# Changing a nanobody against a halobacterial universal stress protein

The target is a universal stress protein from Halobacteria: MYRILVALDTDVARAESQASTIESLPGSTEDVTAVLTHVFQDNPDGRSVQQLDGVRHIADRFDEAGIDYEYYETSGEPAPELIEAATALDADMLCLSGRKQTPTGKVIFGSVTQSVILETDLPVVTVSPGE

The starting binder is a nanobody, numbered sequentially rather than by an antibody scheme: EVQLVESGGGVVQPGGSLRLSCAASGFTIDDYAMYWYRQAAGIERELIASIYSRRYTNYVDSVKGRFTISRDNSENTMYLQMNSLRAEDTGLYYCAAHPMRRPSSGYDYWGQGTLVTVSS

Predicted complex (target, then binder):
């Protein structure tokens, strides 16, 4: 199984873009396991990863598409925790949603995405919200 | 038969400590995410801590720094160390186990709860 760590925040539009990307992969229903991952910096409402709106949205889509998935959560600083989680989960790839494009067409990344790209040896797929 | 059994609840003064245990039988906790929930009188059950492995934990903000969740897979048991207890920590404490992987042939399991009373 090819294991993809999908780094999710609470935003449904970003989660939807990540789900579309995973769903479009060749062999996504046979050869891929998506690891739906969230790093809590804080947790005022006492929620698990399974209770986050973006995560629930992706899980519903993957159930319907027949894509295997796992849940994973931890707490701390997002970038180092994601890199450590990728090792612990035996991930082959990370999927992040922090890519943006400025009005002039310049591509920029959020701080978490930039840190992960610079510090991991794994392939990284980045997606833009709303694509 | 599959069971989760909590123990270690009791009456304690504010500022005190308790250690709760959640012993699993009929399955091994190795492939399960484990959770502690708390229910105070008249309110819904809230998640207070979760653990996916010895290192990968999550806490509700109100207990962060005071409570520590842990697991010992060789004893098939999860623990909650509760320090600096406050009156608002009073409630019925449940453990739960959920399979990490979906789709899963395993079920979600719940304990019956152990009562913690923090009173002056």
């Amino acid at each position: 199984m090819y294991r993809i760590l999908v780094a999710l925040d609470t935003d449904v539009a970003r989660a939807e873009s990540q789900a579309s990307t995973i769903e479009s992969l060749p062999g996504s229903t046979e050869d891929v396991t998506a690891v739906l991952t969230h790093v809590f910096q804080d947790n005022p409402d006492g929620r698990s990863v399974q209770q986050l709106d973006g995560v629930r949205h992706i899980a519903d889509r993957f159930d319907e598409a027949g894509i295997d998935y796992e849940y994973y959560e931890t707490s701390g600083e997002p970038a180092p925790e994601l890199i450590e989680a990728a090792t612990a989960l035996d991930a082959d790839m990370l999927c992040l949603s922090g890519r943006k494009q400025t009005p002039t067409g310049k591509v920029i990344f959020g701080s978490v995405t930039q840190s992960v790209i610079l510090e991991t040896d794994l392939p990284v797929v980045t997606v833009s919200p709303g694509e | 038969e599959v069971q989760l059994v909590e123990s270690g609840g009791g009456v304690v003064q504010p500022g005190g400590s308790l250690r709760l245990s959640c012993a699993a039988s009929g399955f091994t906790i190795d492939d399960y995410a484990m959770y502690w929930y708390r229910q105070a009188a008249g309110i819904e059950r809230e998640l207070i801590a979760s653990i996916y492995s010895r290192r990968y934990t999550n806490y509700v903000d109100s207990v962060k720094g005071r409570f520590t969740i842990s697991r010992d897979n060789s004893e098939n048991t999860m623990y909650l160390q509760m320090n600096s207890l406050r009156a608002e920590d009073t409630g019925l404490y449940y453990c739960a186990a959920h399979p990490m992987r979906r789709p899963s042939s395993g079920y979600d399991y719940w304990g019956q709860g152990t009562l913690v009373t923090v009173s002056s």

All structures and outcomes here are computed predictions, and none was measured.

## 1. Y56->W

Binder Y56, in CDR2, lies against target Y72, T74 and A88. The bottom line on Y56->W is much poorer predicted binding. The variant finds no reliable placement on the target, perhaps because the larger indole does not fit where the phenol sits. The starting design remains the template, meaning the best design so far, on which each step is made.

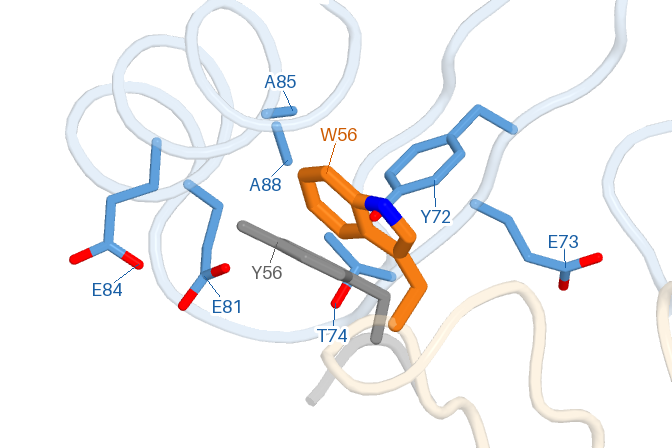
Y56->W laid onto the earlier pose, with the old side chain gray, the new one orange and target residues, including Y72, T74 and A88, blue. These views use one predicted model apiece and draw its polar contacts as dashes; the text follows the consensus of the predictions, so the two can differ.

## 2. H98->F

Binder H98, in CDR3, only grazes target Q50. The variant's modelled affinity appears higher than the template's. F98 makes the same marginal contact, so the interface does not explain the gain, although a nonpolar ring might support the loop better. F98 is carried forward.

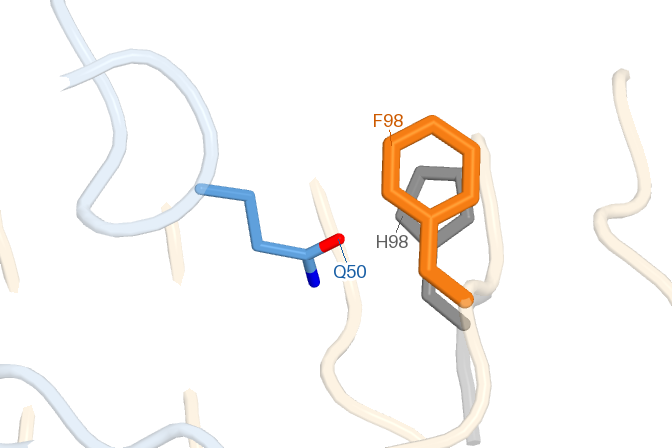
H98->F beside target Q50.

## 3. S53->F

Binder S53, in CDR2, just reaches target Y72. This variant is predicted to bind far less tightly than the template. No convincing complex forms, which suggests that the loop, with its present neighbors, accommodates the added ring poorly. The change is dropped.

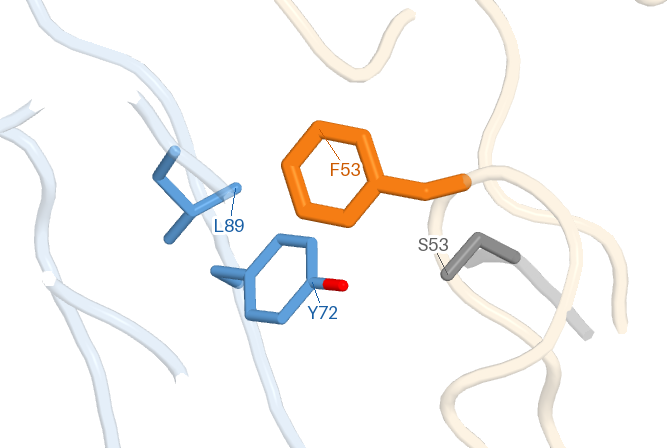
S53->F laid onto the earlier pose, near target Y72 and L89.

## 4. Y52->F

Binder Y52, in CDR2, rests on target strand residues Y71, Y72 and E73. Under Y52->F, computed affinity falls sharply. The ring keeps those partners, but binder T57 loses a hydrogen bond to target S75, and binder N58 loses its contacts with target F40 and N43. Removing the hydroxyl may subtly reseat the rest of CDR2. The template is unchanged.

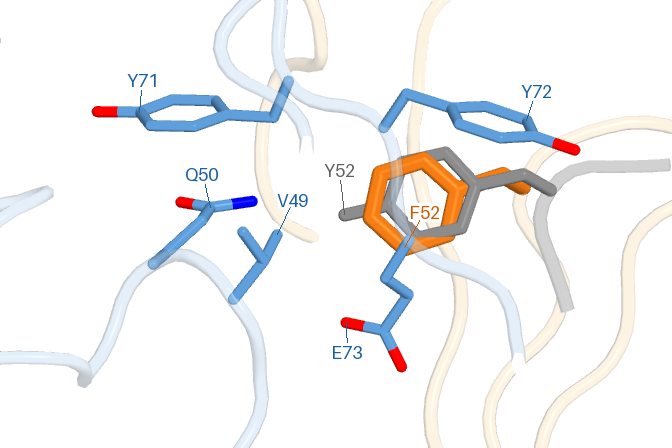
Y52->F with target Y71, Y72 and E73.

## 5. R54->L

Binder R54, in CDR2, has no lasting contact with the target. The predicted result is much poorer binding, and the variant has no dependable bound arrangement. Direct contacts do not explain this. Arginine might help through loop shape or long-range attraction to this acidic target, and it stays.

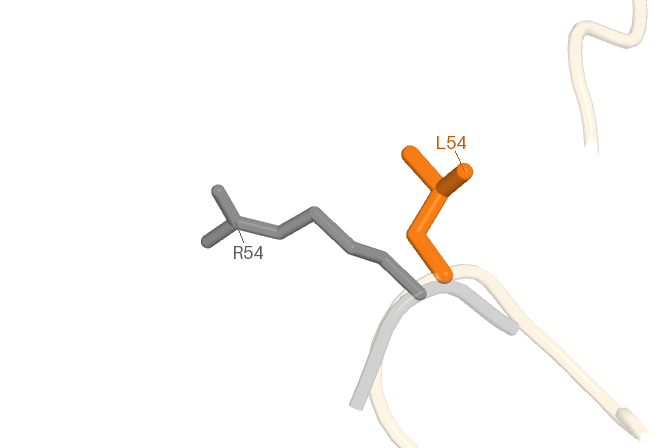
R54->L laid onto the earlier pose, with no target residue close enough to draw.

## 6. R55->K + M100->V + R102->N

Binder R55, in CDR2, forms a salt bridge with target E84. In CDR3, M100 and R102 make backbone hydrogen bonds to target Y71 and Y69 respectively, and R102 also leans on both tyrosines.

Compared with the template, the variant's predicted affinity is far lower. Its position on the target is uncertain. Shorter side chains could weaken the salt bridge or the tyrosine packing, but no single change can be blamed. None is kept.

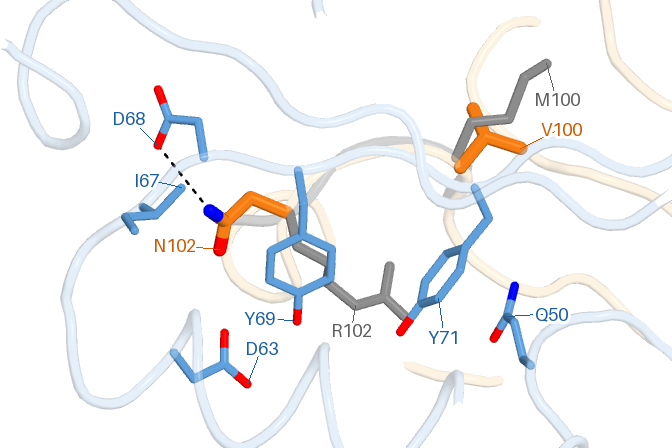
R102->N and M100->V with target D68, Y69 and Y71.

## 7. S104->V

Binder S104, in CDR3, makes no consistent target contact. The valine variant is expected to bind far less tightly than the template, and it cannot be placed with confidence. A branched, nonpolar residue may suit this part of the loop less well than a small polar one. S104 stays.

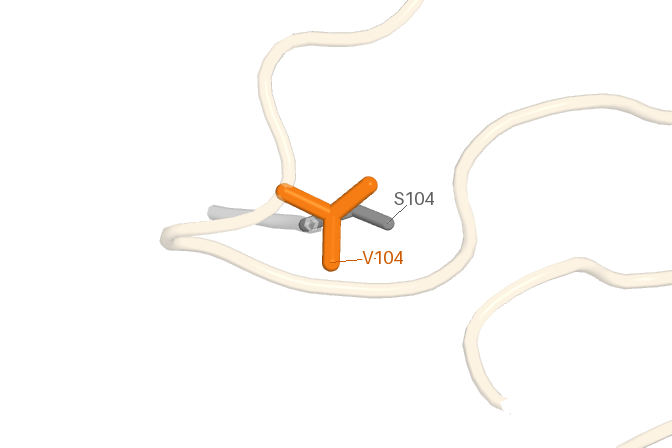
S104->V, with no target residue within drawing range.

## 8. Y52->M + M100->I + P103->R

Binder Y52 covers target Y71, Y72 and E73, while binder M100 pairs with the backbone of target Y71. Further along CDR3, P103 sits against target D68. Under these changes, modelled affinity drops steeply. No well-defined complex emerges. Losing the aromatic ring or the rigid proline is a plausible cause, though this step cannot separate the three changes. The template stands.

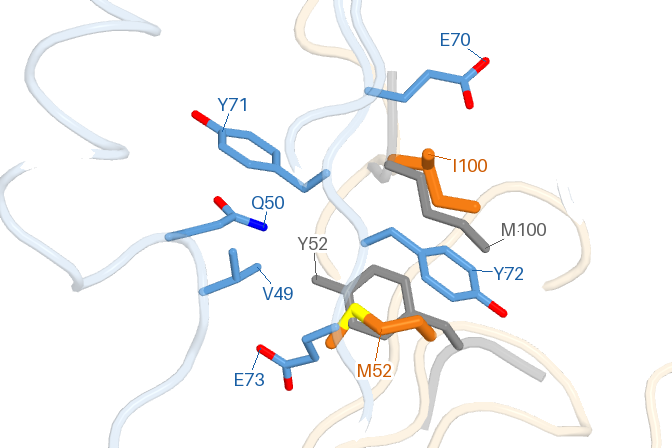
Y52->M and M100->I laid onto the earlier pose, along target E70 to E73.

## 9. Y52->F + S53->F + M100->I

Binder Y52 lies across target Y71 to E73, binder S53 brushes target Y72, and binder M100 bonds to target Y71 through the backbone. The bottom line is improved predicted binding.

F52 keeps the old packing, and F53 now rests against target Y72 and the helix residue L89. I100 retains the backbone bond and adds contact with target E70. The extra nonpolar packing probably helps.

Notice that each phenylalanine was strongly unfavorable alone. The two rings may fit only as a pair, or I100 may make them acceptable, so the credit belongs to the combination. All three changes enter the template.

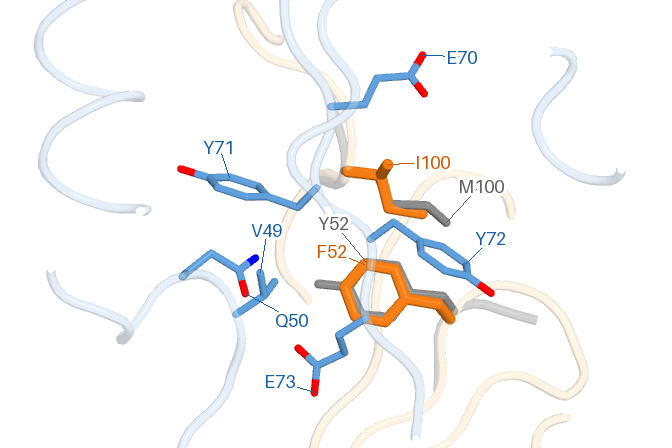
Y52->F and M100->I with target E70, Y71, Y72 and E73.

## 10. A33->G

Binder A33, in CDR1, has no regular partner on the target. The variant's computed affinity appears lower than the template's. Glycine gains no contact either, so the cost may be internal, from a lost methyl group and a looser backbone. A33 is retained.

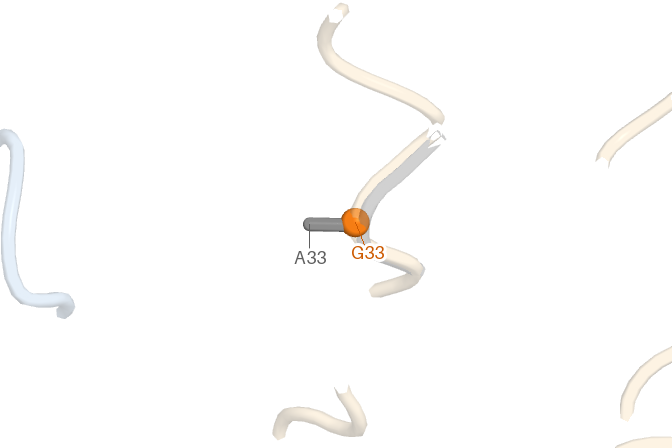
A33->G, with no target residue near enough to show.

## 11. S105->D

Binder S105, in CDR3, does not steadily touch the target. This variant is predicted to bind about as tightly as the template. Aspartate also finds no partner, and its charge may simply face solvent. The template keeps S105.

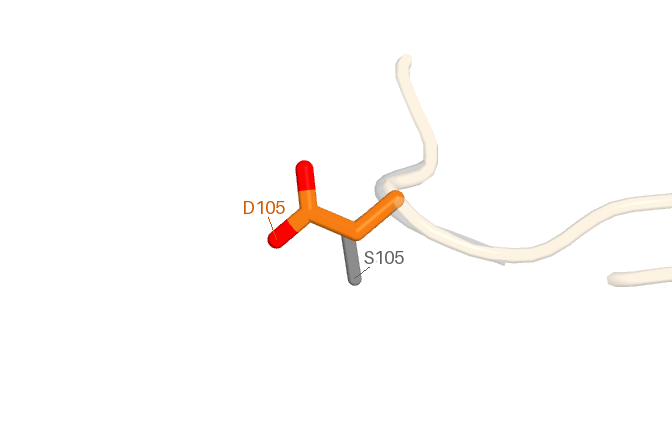
S105->D, with no target residue close enough to draw.

## 12. P103->I

Binder P103 rests against target D68. Under P103->I, predicted affinity moves sharply downward. Isoleucine loses that contact, and the binder shifts. Its framework residue L47 loses a backbone bond to target G46 and packing against target R47 and S48. New hydrogen bonds, from binder Y35 to target E73 and binder Y37 to target G46, apparently do not compensate. Proline may hold CDR3 in a shape that helps seat the whole binder, and it stays.

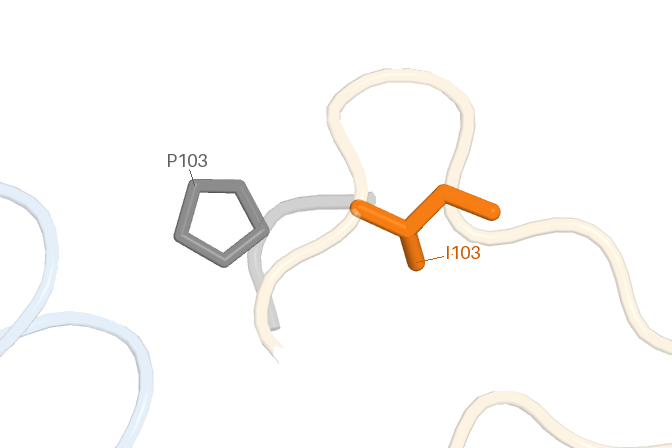
P103->I with the old binder laid onto the new pose and no target residue in range.

## 13. D30->S + A33->G + Y56->P

Binder D30 and A33, in CDR1, lack stable target contacts, while Y56 lies against target Y72 and A88. The net prediction is poorer binding.

None of the new residues holds on to the target, and binder F52 loses contact with target Y71, although hydrogen bonds appear elsewhere, including binder R55 to target T74. Removing the tyrosine ring may contribute, but A33->G was already unfavorable alone. The set is discarded.

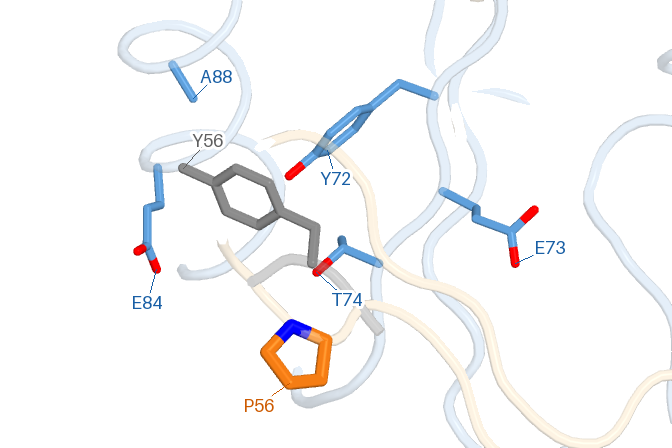
Y56->P near target Y72, T74 and A88.

## 14. F53->I

Binder F53 bridges target Y72 and L89. The variant's modelled affinity seems about the same as the template's. I53 only skims Y72, but binder Y56 trades target Y72 for A85 and L89, and binder I100 picks up Y72. Binder L47 loses its backbone bond to target G46. Neighbors seem able to share out the packing that the ring provided. F53 stays in the template.

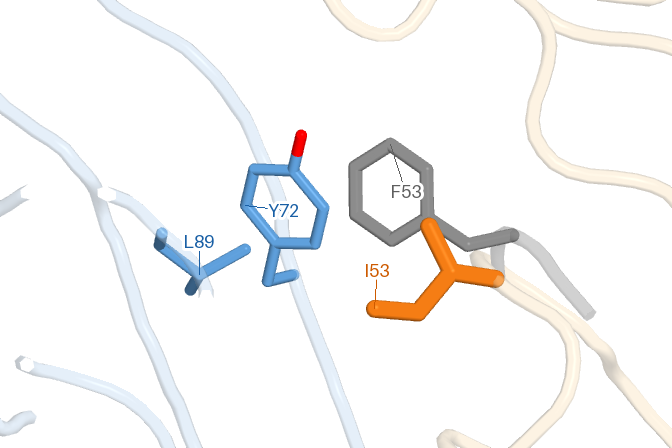
F53->I with target Y72 and L89.

## 15. S104->V

In the present template, binder S104 has no persistent target contact. The variant is predicted to bind much less tightly than the template. V104 gains no partner, and the losses appear in CDR2: F53 leaves target Y72, and T57 loses its hydrogen bonds to target S75, while N58 gains contact with target T74. Together with step 7, this suggests that valine alters CDR3 in a way that affects distant contacts. S104 is kept.

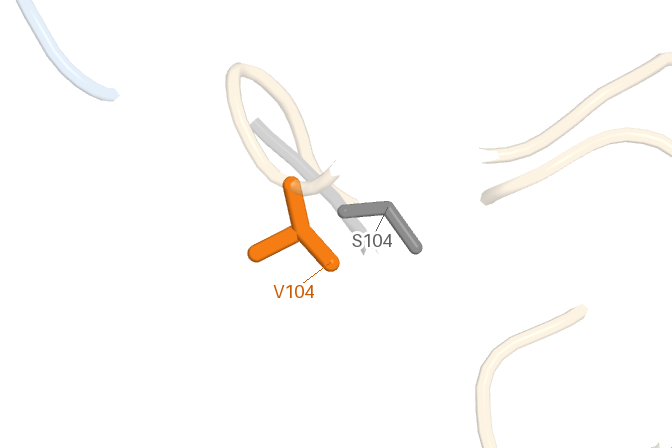
S104->V, with no target residue near enough to show.

## 16. P103->K

Binder P103 touches the acidic target residue D68. Under P103->K, computed affinity falls a long way. Despite its opposite charge, lysine forms no lasting contact with D68. The binder shifts, gaining hydrogen bonds from Y56 and N58 but losing contacts from L47 to target S48, F53 to target Y72 and T57 to target S75. Proline's backbone constraint probably matters more here than charge, and the template is unchanged.

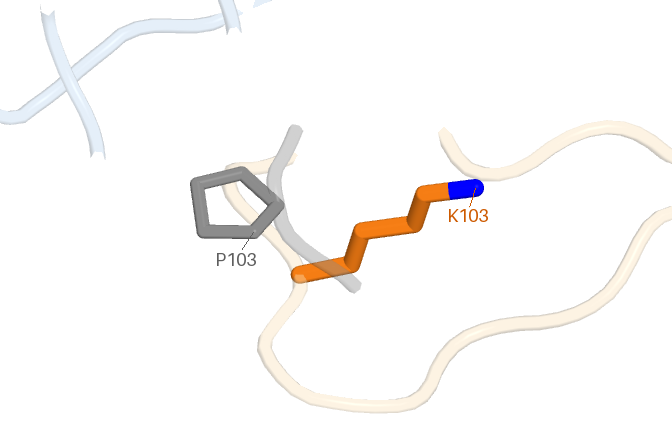
P103->K with the old binder laid onto the new pose and no target residue in range.

## 17. D30->S + P103->I + Y107->D

Binder D30 in CDR1 and Y107 in CDR3 have no steady partners, whereas P103 meets target D68. The bottom line is poorer predicted binding.

None of the replacements engages the target, and binder R102 loses its backbone bond to target Y69 and its packing against target Y71. This fits a role for proline in positioning its neighbor. The penalty is smaller than for P103->I alone, for reasons the contacts leave unclear. Nothing is carried forward.

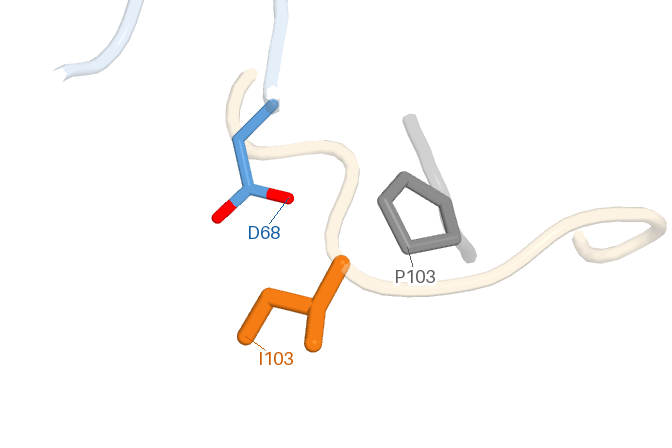
P103->I beside target D68.

## 18. F52->K + F53->R + N58->Q

Binder F52 and F53 together cover target Y71 to E73 and L89. Binder N58, also in CDR2, nestles against target F40 and E73 and hydrogen bonds to target N43, E73 and the backbone of R47.

The variant's predicted affinity is far lower than the template's, and no credible binding position remains. Charged chains may replace the ring packing poorly, and the longer glutamine may overshoot asparagine's partners, but these effects are not separated. The template stands.

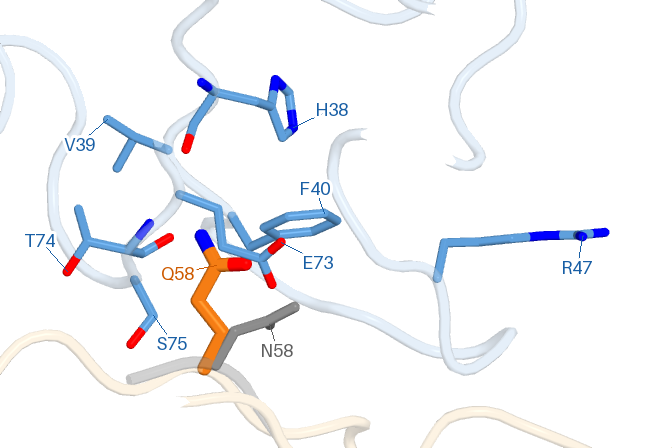
N58->Q laid onto the earlier pose, among target F40, R47, E73, T74 and S75.

## The resulting design

The best design overall comes from step 9 and carries Y52->F + S53->F + H98->F + M100->I: EVQLVESGGGVVQPGGSLRLSCAASGFTIDDYAMYWYRQAAGIERELIASIFFRRYTNYVDSVKGRFTISRDNSENTMYLQMNSLRAEDTGLYYCAAFPIRRPSSGYDYWGQGTLVTVSS

Its predicted binding is far better than that of the starting design, although the modelled interface is only moderately confident.

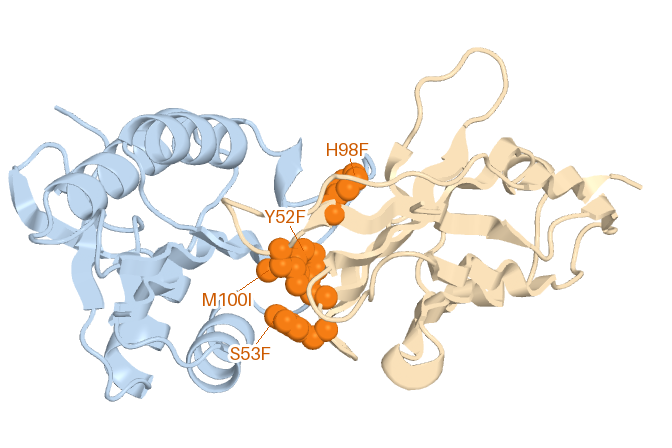
The final complex, with the target pale blue, the binder pale orange and side chains that differ from the start as orange spheres.

## What this target wants from a binder

The predictions favor a binder that follows the target strand from Y69 to S75, with backbone hydrogen bonds from binder R102, I100 and T57. Beside these, they favor nonpolar packing around target Y72 and the helix residues A88 and L89. Binder F52, F53 and I100 supply it as a set, and isoleucine then does about as well at 53. Tyrosine is the best residue tried at 56.

Polar contacts complete the modelled interface. Binder R55 and R101 pair with target E84 and E70, and the short amide of binder N58 links target N43, R47 and E73. Binder Y35 and S50 hydrogen bond to target Q50 and E73, while framework L47, V60 and D61 meet the target loop from D42 to S48. None of these was changed alone, so their individual importance is inferred.

The predictions also favor keeping binder P103, S104, R54 and A33, which may shape the loops despite little or no target contact. They argue against tryptophan at 56, valine at 104, replacing the proline at 103, and introducing either phenylalanine at 52 or 53 without its companion changes.